# Fitting a nanobody to a bacterial barrel protein

The target is a bacterial stress responsive A/B barrel domain protein. Its binding site is mostly helical, mixing charged and hydrophobic side chains, with small contributions from loops and a strand.

Target sequence: MVNHIVLLKVRANVRPEVVEGLFGELEALRDKIPGITSFTGGPYSGPEGINKGFTHGFIMRFSDAGARDVYMDHPEHEVVKVRLREVLEAGPESLVAFDFEG

Starting nanobody: QVQLVESGGGSVQAGGSLRLSCAASGVLSRVKYMGWFRQAPGKQREFVAAIMRKTGEIYYADSVKGRFTITRDNAKNTMYLQMDSLKPEDTAVYYCNAVAKSASWFNINYWGQGTQVTVSS

Structure prediction before any mutation:
């Protein structure tokens, strides 16, 4: 199993339902791309306040690293990535990806 | 830079066929895949089909599977979309798209100008 964790700095002027819709599109990729085993995501809700400016996150899980690599290059995923980029703060610091097995 | 020029759009009655072409030029070495999108009035641009540059693997949207066929001519850097059994709901502007690697999690998207396809009932 591969865990693909993505943290996002969404611009403050973006309405919550826009991000909810994008996460719904990411979840729907389970029906289009083989090897996605689960999806969960949402806004930061931690009590510690140490989110480092990241406002949202999601976890996508894959059967193996090969399935994750297919997802990363898949055209249906690219559709969602383009729209996701439009809601993030500018610059490379607006997205962190962290992958691990388990 | 990548430049994309579409052609082949037009009007046809339901059940008919059209063939779209997309000629690509410029720096293609970083292009991961090429594909087709379409946009009907008042709707978001939606994925239609794509072909991976290196492997030739092909993807179709569910709404067009079995009716549309994507092919390519590598010698001409040209991609084609054969559209058969056309329905009124296929009416849209069709865009050629190329997706190229970048140094980030996000890719670079190149778009053609679009070609109109109109399917009357």

Numbering is sequential along each chain, rather than following an antibody scheme. The structures and the direction of every binding change are computed, with no measurement to confirm them.

Initially, the nanobody's CDR1, CDR2 and framework gather around target residues D73 to V79, while CDR3 reaches E78, K81, R85 and nearby leucines. Every substitution is in the nanobody, and each design is compared with the incumbent, the best so far.

## 1. Positions 59, 106 and 109

With Y59→G, F106→L and N109→Q, predicted binding is far weaker. Originally, Y59 in CDR2 rests against target H74 and P75. In CDR3, F106 meets target K81, R85, L88 and L95, and N109 hydrogen-bonds to E78. The variant has no reliable placement, so the cause is unclear, though losing two aromatic rings may contribute.

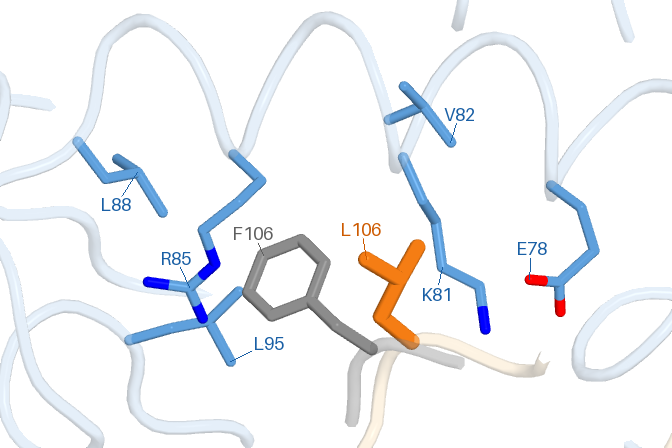
F106→L near target K81, R85, L88 and L95, with the old side chain gray, the new one orange and target residues blue. Dashes in these pictures mark polar contacts in a single prediction; the text follows the consensus of the predictions, so the two can differ.

## 2. Positions 58, 101 and 106

I58→T, K101→P and F106→W are together predicted to stabilize the complex, giving a new incumbent. Positions 58 and 101 make no lasting target contact before or after. W106 keeps phenylalanine's partners, and its larger ring may better cover the leucines and the hydrocarbon stems of K81 and R85, although the credit cannot be divided.

Elsewhere, framework F47 trades target P75 for V79, and the nanobody's W105 loses H77 and L84.

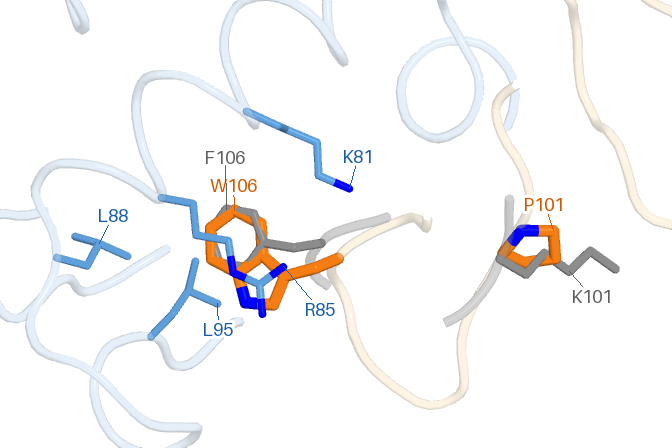
F106→W and K101→P, with target K81, R85, L88 and L95.

## 3. Position 99

V99→H sends computed binding sharply down. The CDR3 valine sits against target E78, whereas the histidine variant finds no dependable pose. A larger, polar ring may not fit here.

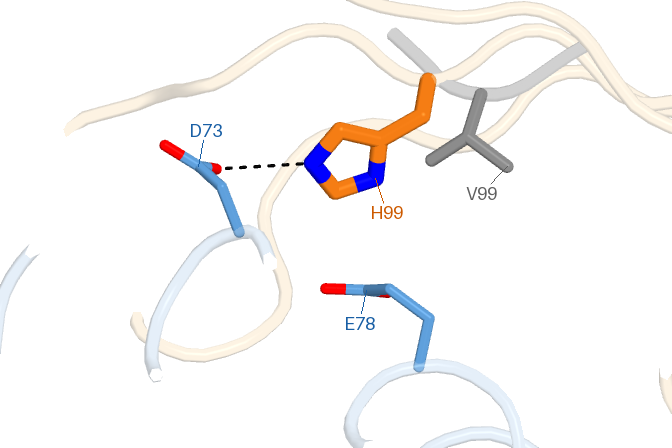
V99→H beside target D73 and E78.

## 4. Positions 50, 52 and 59

The CDR2 combination A50→G, M52→I and Y59→F is predicted to bind much worse. All three original residues touch target P75. I52 and F59 still do, but G50 loses steady contact, and F59 swaps H74 for V79.

The nanobody also shifts: framework F37, Q44 and R45 reach target V82, V18 and E86 respectively, while F47 leaves E76. New contacts need not mean a better fit.

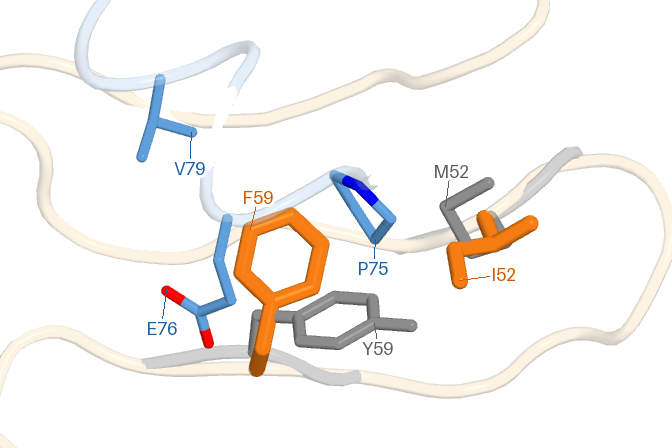
Y59→F and M52→I near target P75, E76 and V79, with the old binder laid onto the new pose.

## 5. Positions 32, 59 and 106

Predicted affinity is far lower with K32→R, Y59→I and W106→T. The incumbent's K32, in CDR1, forms a salt bridge with target D73. Arginine preserves the charge, but the other substitutions remove rings from beside target P75 and L95. With no trustworthy pose, their separate effects are unknown.

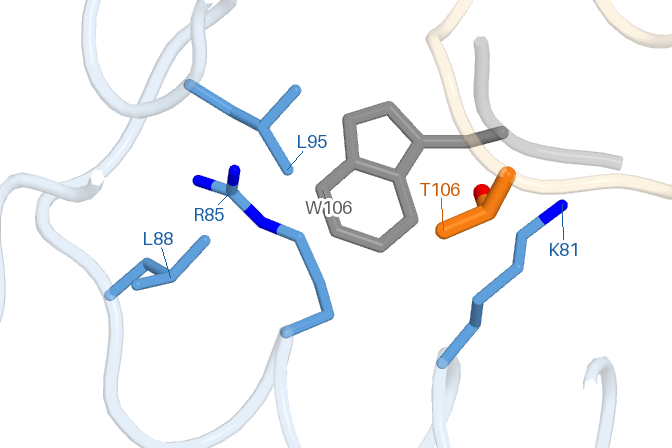
W106→T with target K81, R85, L88 and L95.

## 6. Positions 99 and 105

V99→P and W105→R are predicted to destabilize the complex severely, and the binding geometry becomes uncertain. In the incumbent, W105 touches target M72, K81 and L95, and its backbone hydrogen-bonds to K81. Arginine might be repelled by that lysine, or proline might distort CDR3 beside E78.

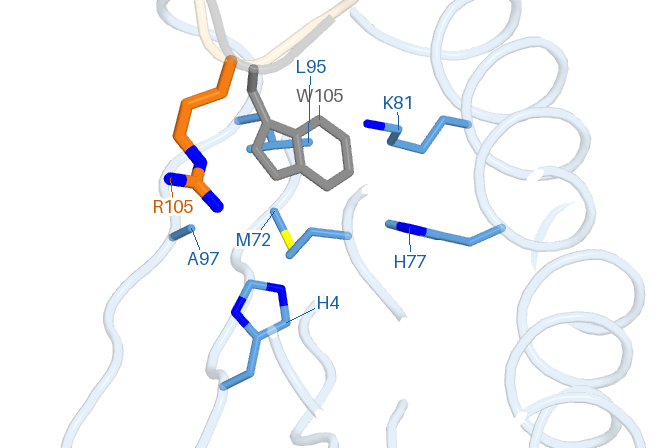
W105→R among target M72, H77, K81 and L95.

## 7. Positions 33 and 107

Computed binding drops steeply with Y33→P and N107→G. Y33 in CDR1 had leaned on target P75 and E78, and N107 in CDR3 had hydrogen-bonded to E78. No convincing pose emerges, plausibly because both substitutions strip away side chains holding that glutamate.

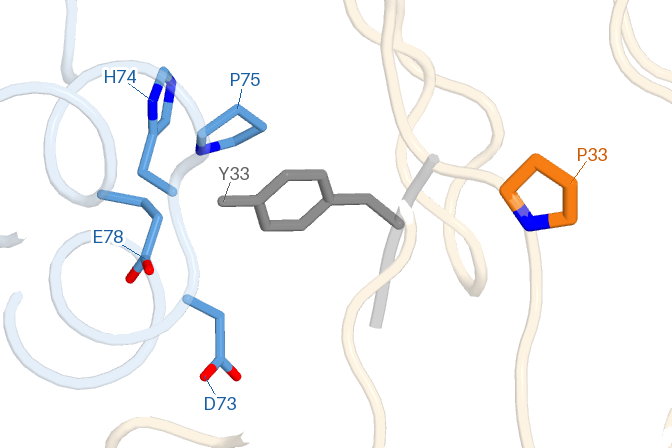
Y33→P near target P75 and E78, with the variant laid onto the earlier design's pose.

## 8. Positions 103 and 105

With A103→R and W105→I in CDR3, predicted binding is stronger, and this design becomes the incumbent. Neither residue at 103 touches the target steadily. I105 retains the backbone hydrogen bond to target K81 and the contact with L95, giving up tryptophan's other contacts with M72 and K81. A compact hydrophobic residue seems sufficient, but the contacts do not explain the gain.

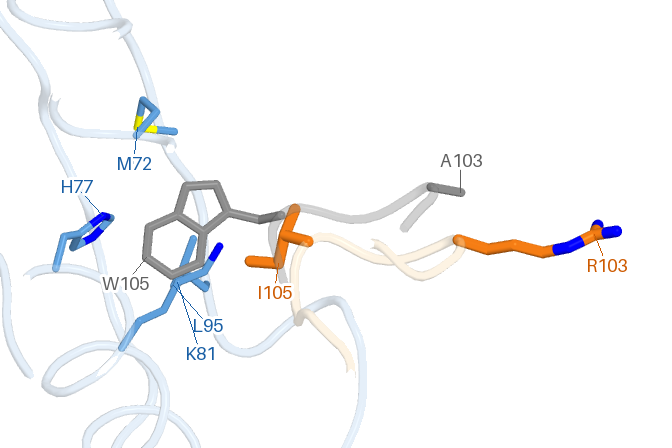
W105→I and A103→R, with target M72, H77, K81 and L95.

## 9. Positions 59, 107 and 109

Y59→D, N107→T and N109→P make predicted affinity much lower, leaving the nanobody without a credible pose. Both asparagines that hydrogen-bond to target E78 are replaced, and a negative charge supplants the ring against H74 and P75. Any of these could be costly.

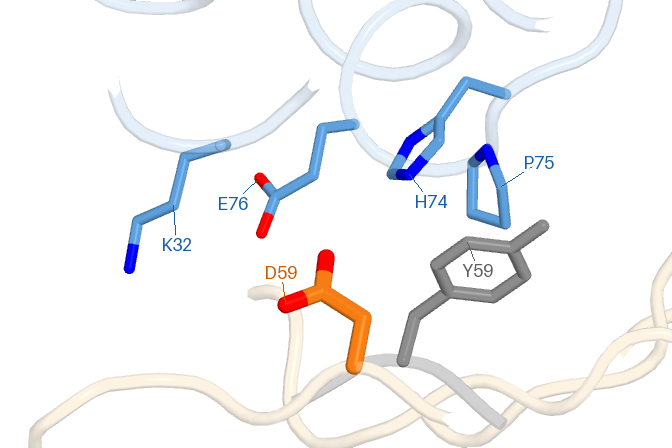
Y59→D with the target's K32, H74, P75 and E76.

## 10. Position 52

M52→I alone is predicted to bind worse. Both side chains touch target P75, so the contacts offer no explanation. Flexible methionine may follow the proline's surface better than branched isoleucine.

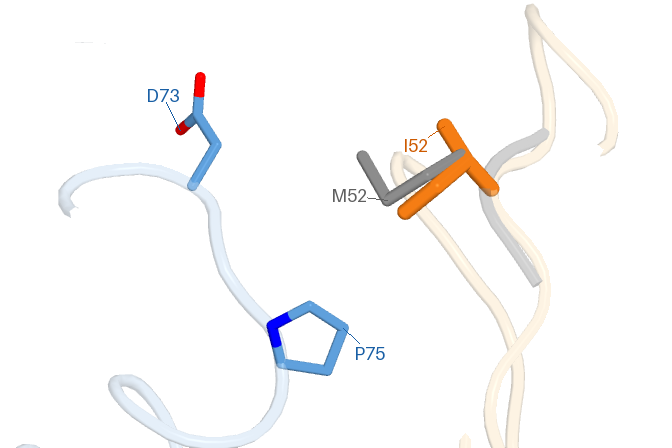
M52→I near target D73 and P75.

## 11. Positions 32, 33 and 106

K32→N, Y33→F and W106→D are predicted to destabilize the complex greatly, and no pose is well supported. Asparagine cannot form the salt bridge to target D73, and phenylalanine removes a hydroxyl near P75 and E78. Aspartate might complement target K81 and R85, but offers little to L88 and L95.

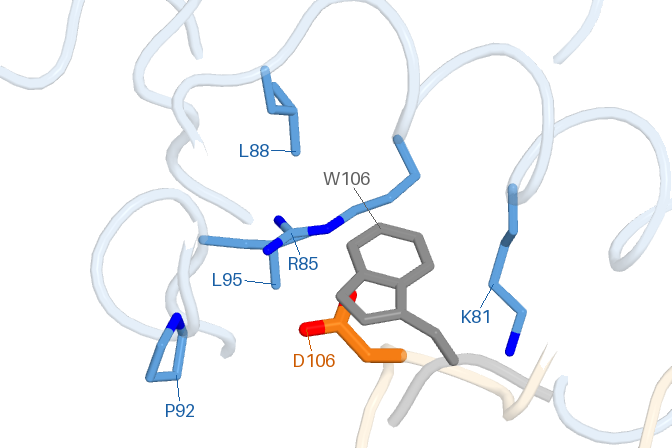
W106→D with target K81, R85, L88 and L95.

## 12. Position 50

After A50→L, computed binding goes down a long way. Leucine still touches target P75, but the nanobody's K32 loses its salt bridge to D73, Y33 leaves P75, and F47 leaves E76. The framework contacts from design 4 reappear. The added bulk probably pushes the nanobody out of position.

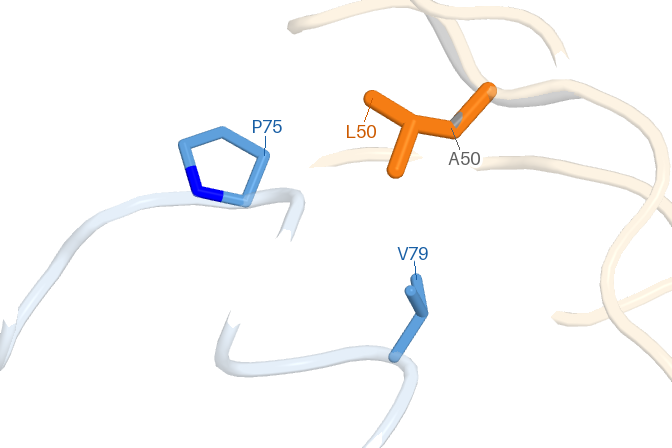
A50→L near target P75 and V79, with the old binder laid onto the new pose.

## 13. Position 59

Y59→F leaves predicted affinity essentially unchanged, and the incumbent stays. Phenylalanine keeps tyrosine's contacts with target H74 and P75, so the hydroxyl appears dispensable. This suggests that design 4 suffered mainly from its other substitutions.

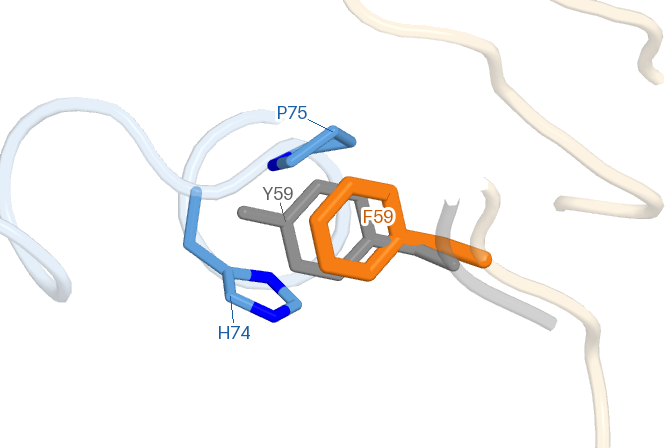
Y59→F against target H74 and P75.

## 14. Position 109

With N109→H, predicted affinity is higher, and the substitution is carried forward. Histidine preserves the hydrogen bond to target E78 while adding close contact with E78 and V82. Its ring apparently supplies both a polar partner and a surface to rest against.

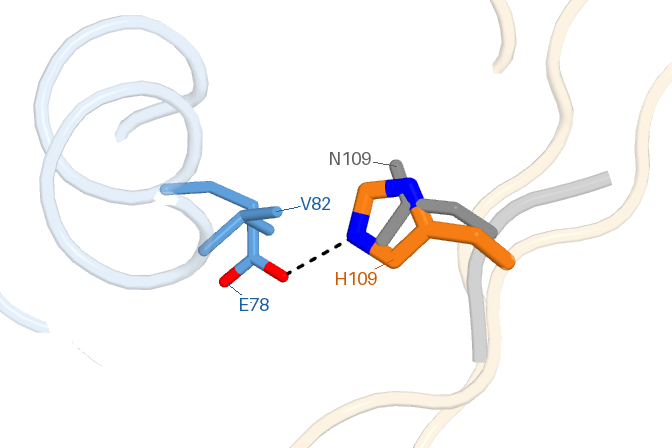
N109→H beside target E78 and V82.

## 15. Position 59

Y59→P makes predicted binding weaker. Proline still meets target H74 and P75, but framework F47 loses V79. The smaller ring or its backbone constraint may disturb the neighboring fit.

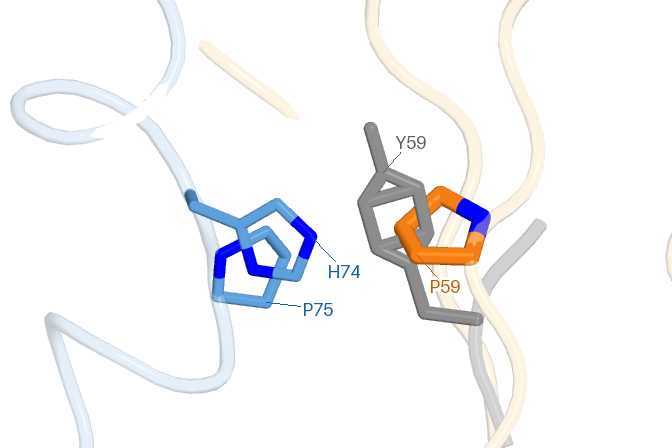
Y59→P against target H74 and P75.

## 16. Position 109

H109→R is predicted to bind far worse. Arginine only grazes target E78 and V79, losing histidine's hydrogen bond and its contact with V82. Despite its complementary charge, it may be too long to engage the glutamate.

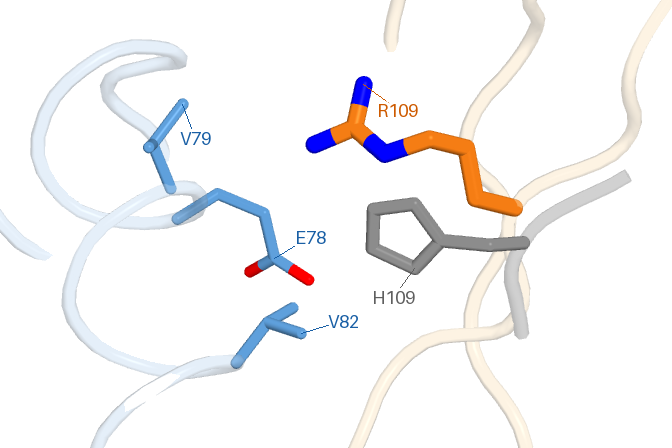
H109→R near target E78, V79 and V82.

## 17. Positions 30, 106 and 107

Computed binding falls heavily with R30→D, W106→F and N107→D. Position 30 in CDR1 has no steady target contact either way. F106 keeps target K81 and R85 but loses L88 and L95, while D107 replaces a hydrogen bond to E78 with a like charge close by. Repulsion and reduced hydrophobic contact may both contribute.

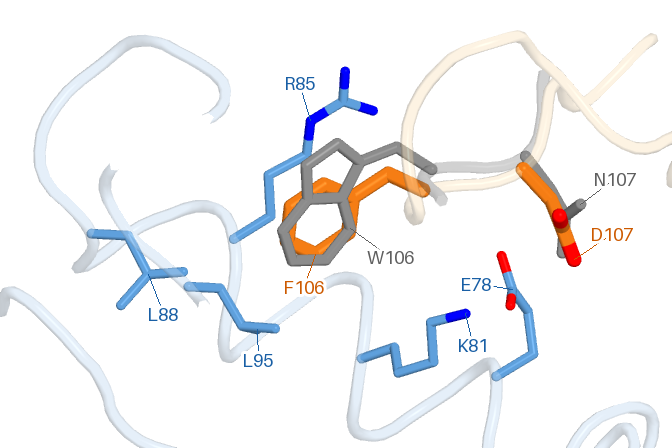
W106→F and N107→D with target E78, K81, R85, L88 and L95.

## What this target wants

Design 14 is the best overall, carrying I58→T, K101→P, A103→R, W105→I, F106→W and N109→H. Its interface is confidently modelled, and its predicted binding is far stronger than the starting nanobody's.

Final nanobody: QVQLVESGGGSVQAGGSLRLSCAASGVLSRVKYMGWFRQAPGKQREFVAAIMRKTGETYYADSVKGRFTITRDNAKNTMYLQMDSLKPEDTAVYYCNAVAPSRSIWNIHYWGQGTQVTVSS

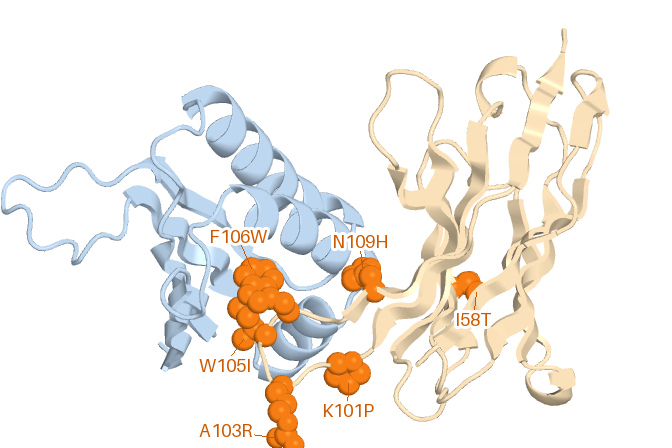
The final complex, with the target pale blue, the binder pale orange and side chains that differ from the start as orange spheres.

Around target P75, the predictions favor alanine at nanobody position 50, methionine at 52 and an aromatic ring at 59. Y33 also lies here, flanked by K32's salt bridge to target D73, while framework F37 and F47 cover V79.

At target E78, they favor compact V99 and well-placed hydrogen-bond partners, N107 and H109. Toward target K81, R85, L88 and L95, they favor hydrophobic I105 and broad, aromatic W106, although both arrived alongside other substitutions.

Single substitutions argue against leucine at 50, isoleucine at 52, proline at 59, histidine at 99 and arginine at 109. Combined substitutions suggest, less firmly, avoiding a negative charge at 107, arginine at 105 and small or polar residues at 106.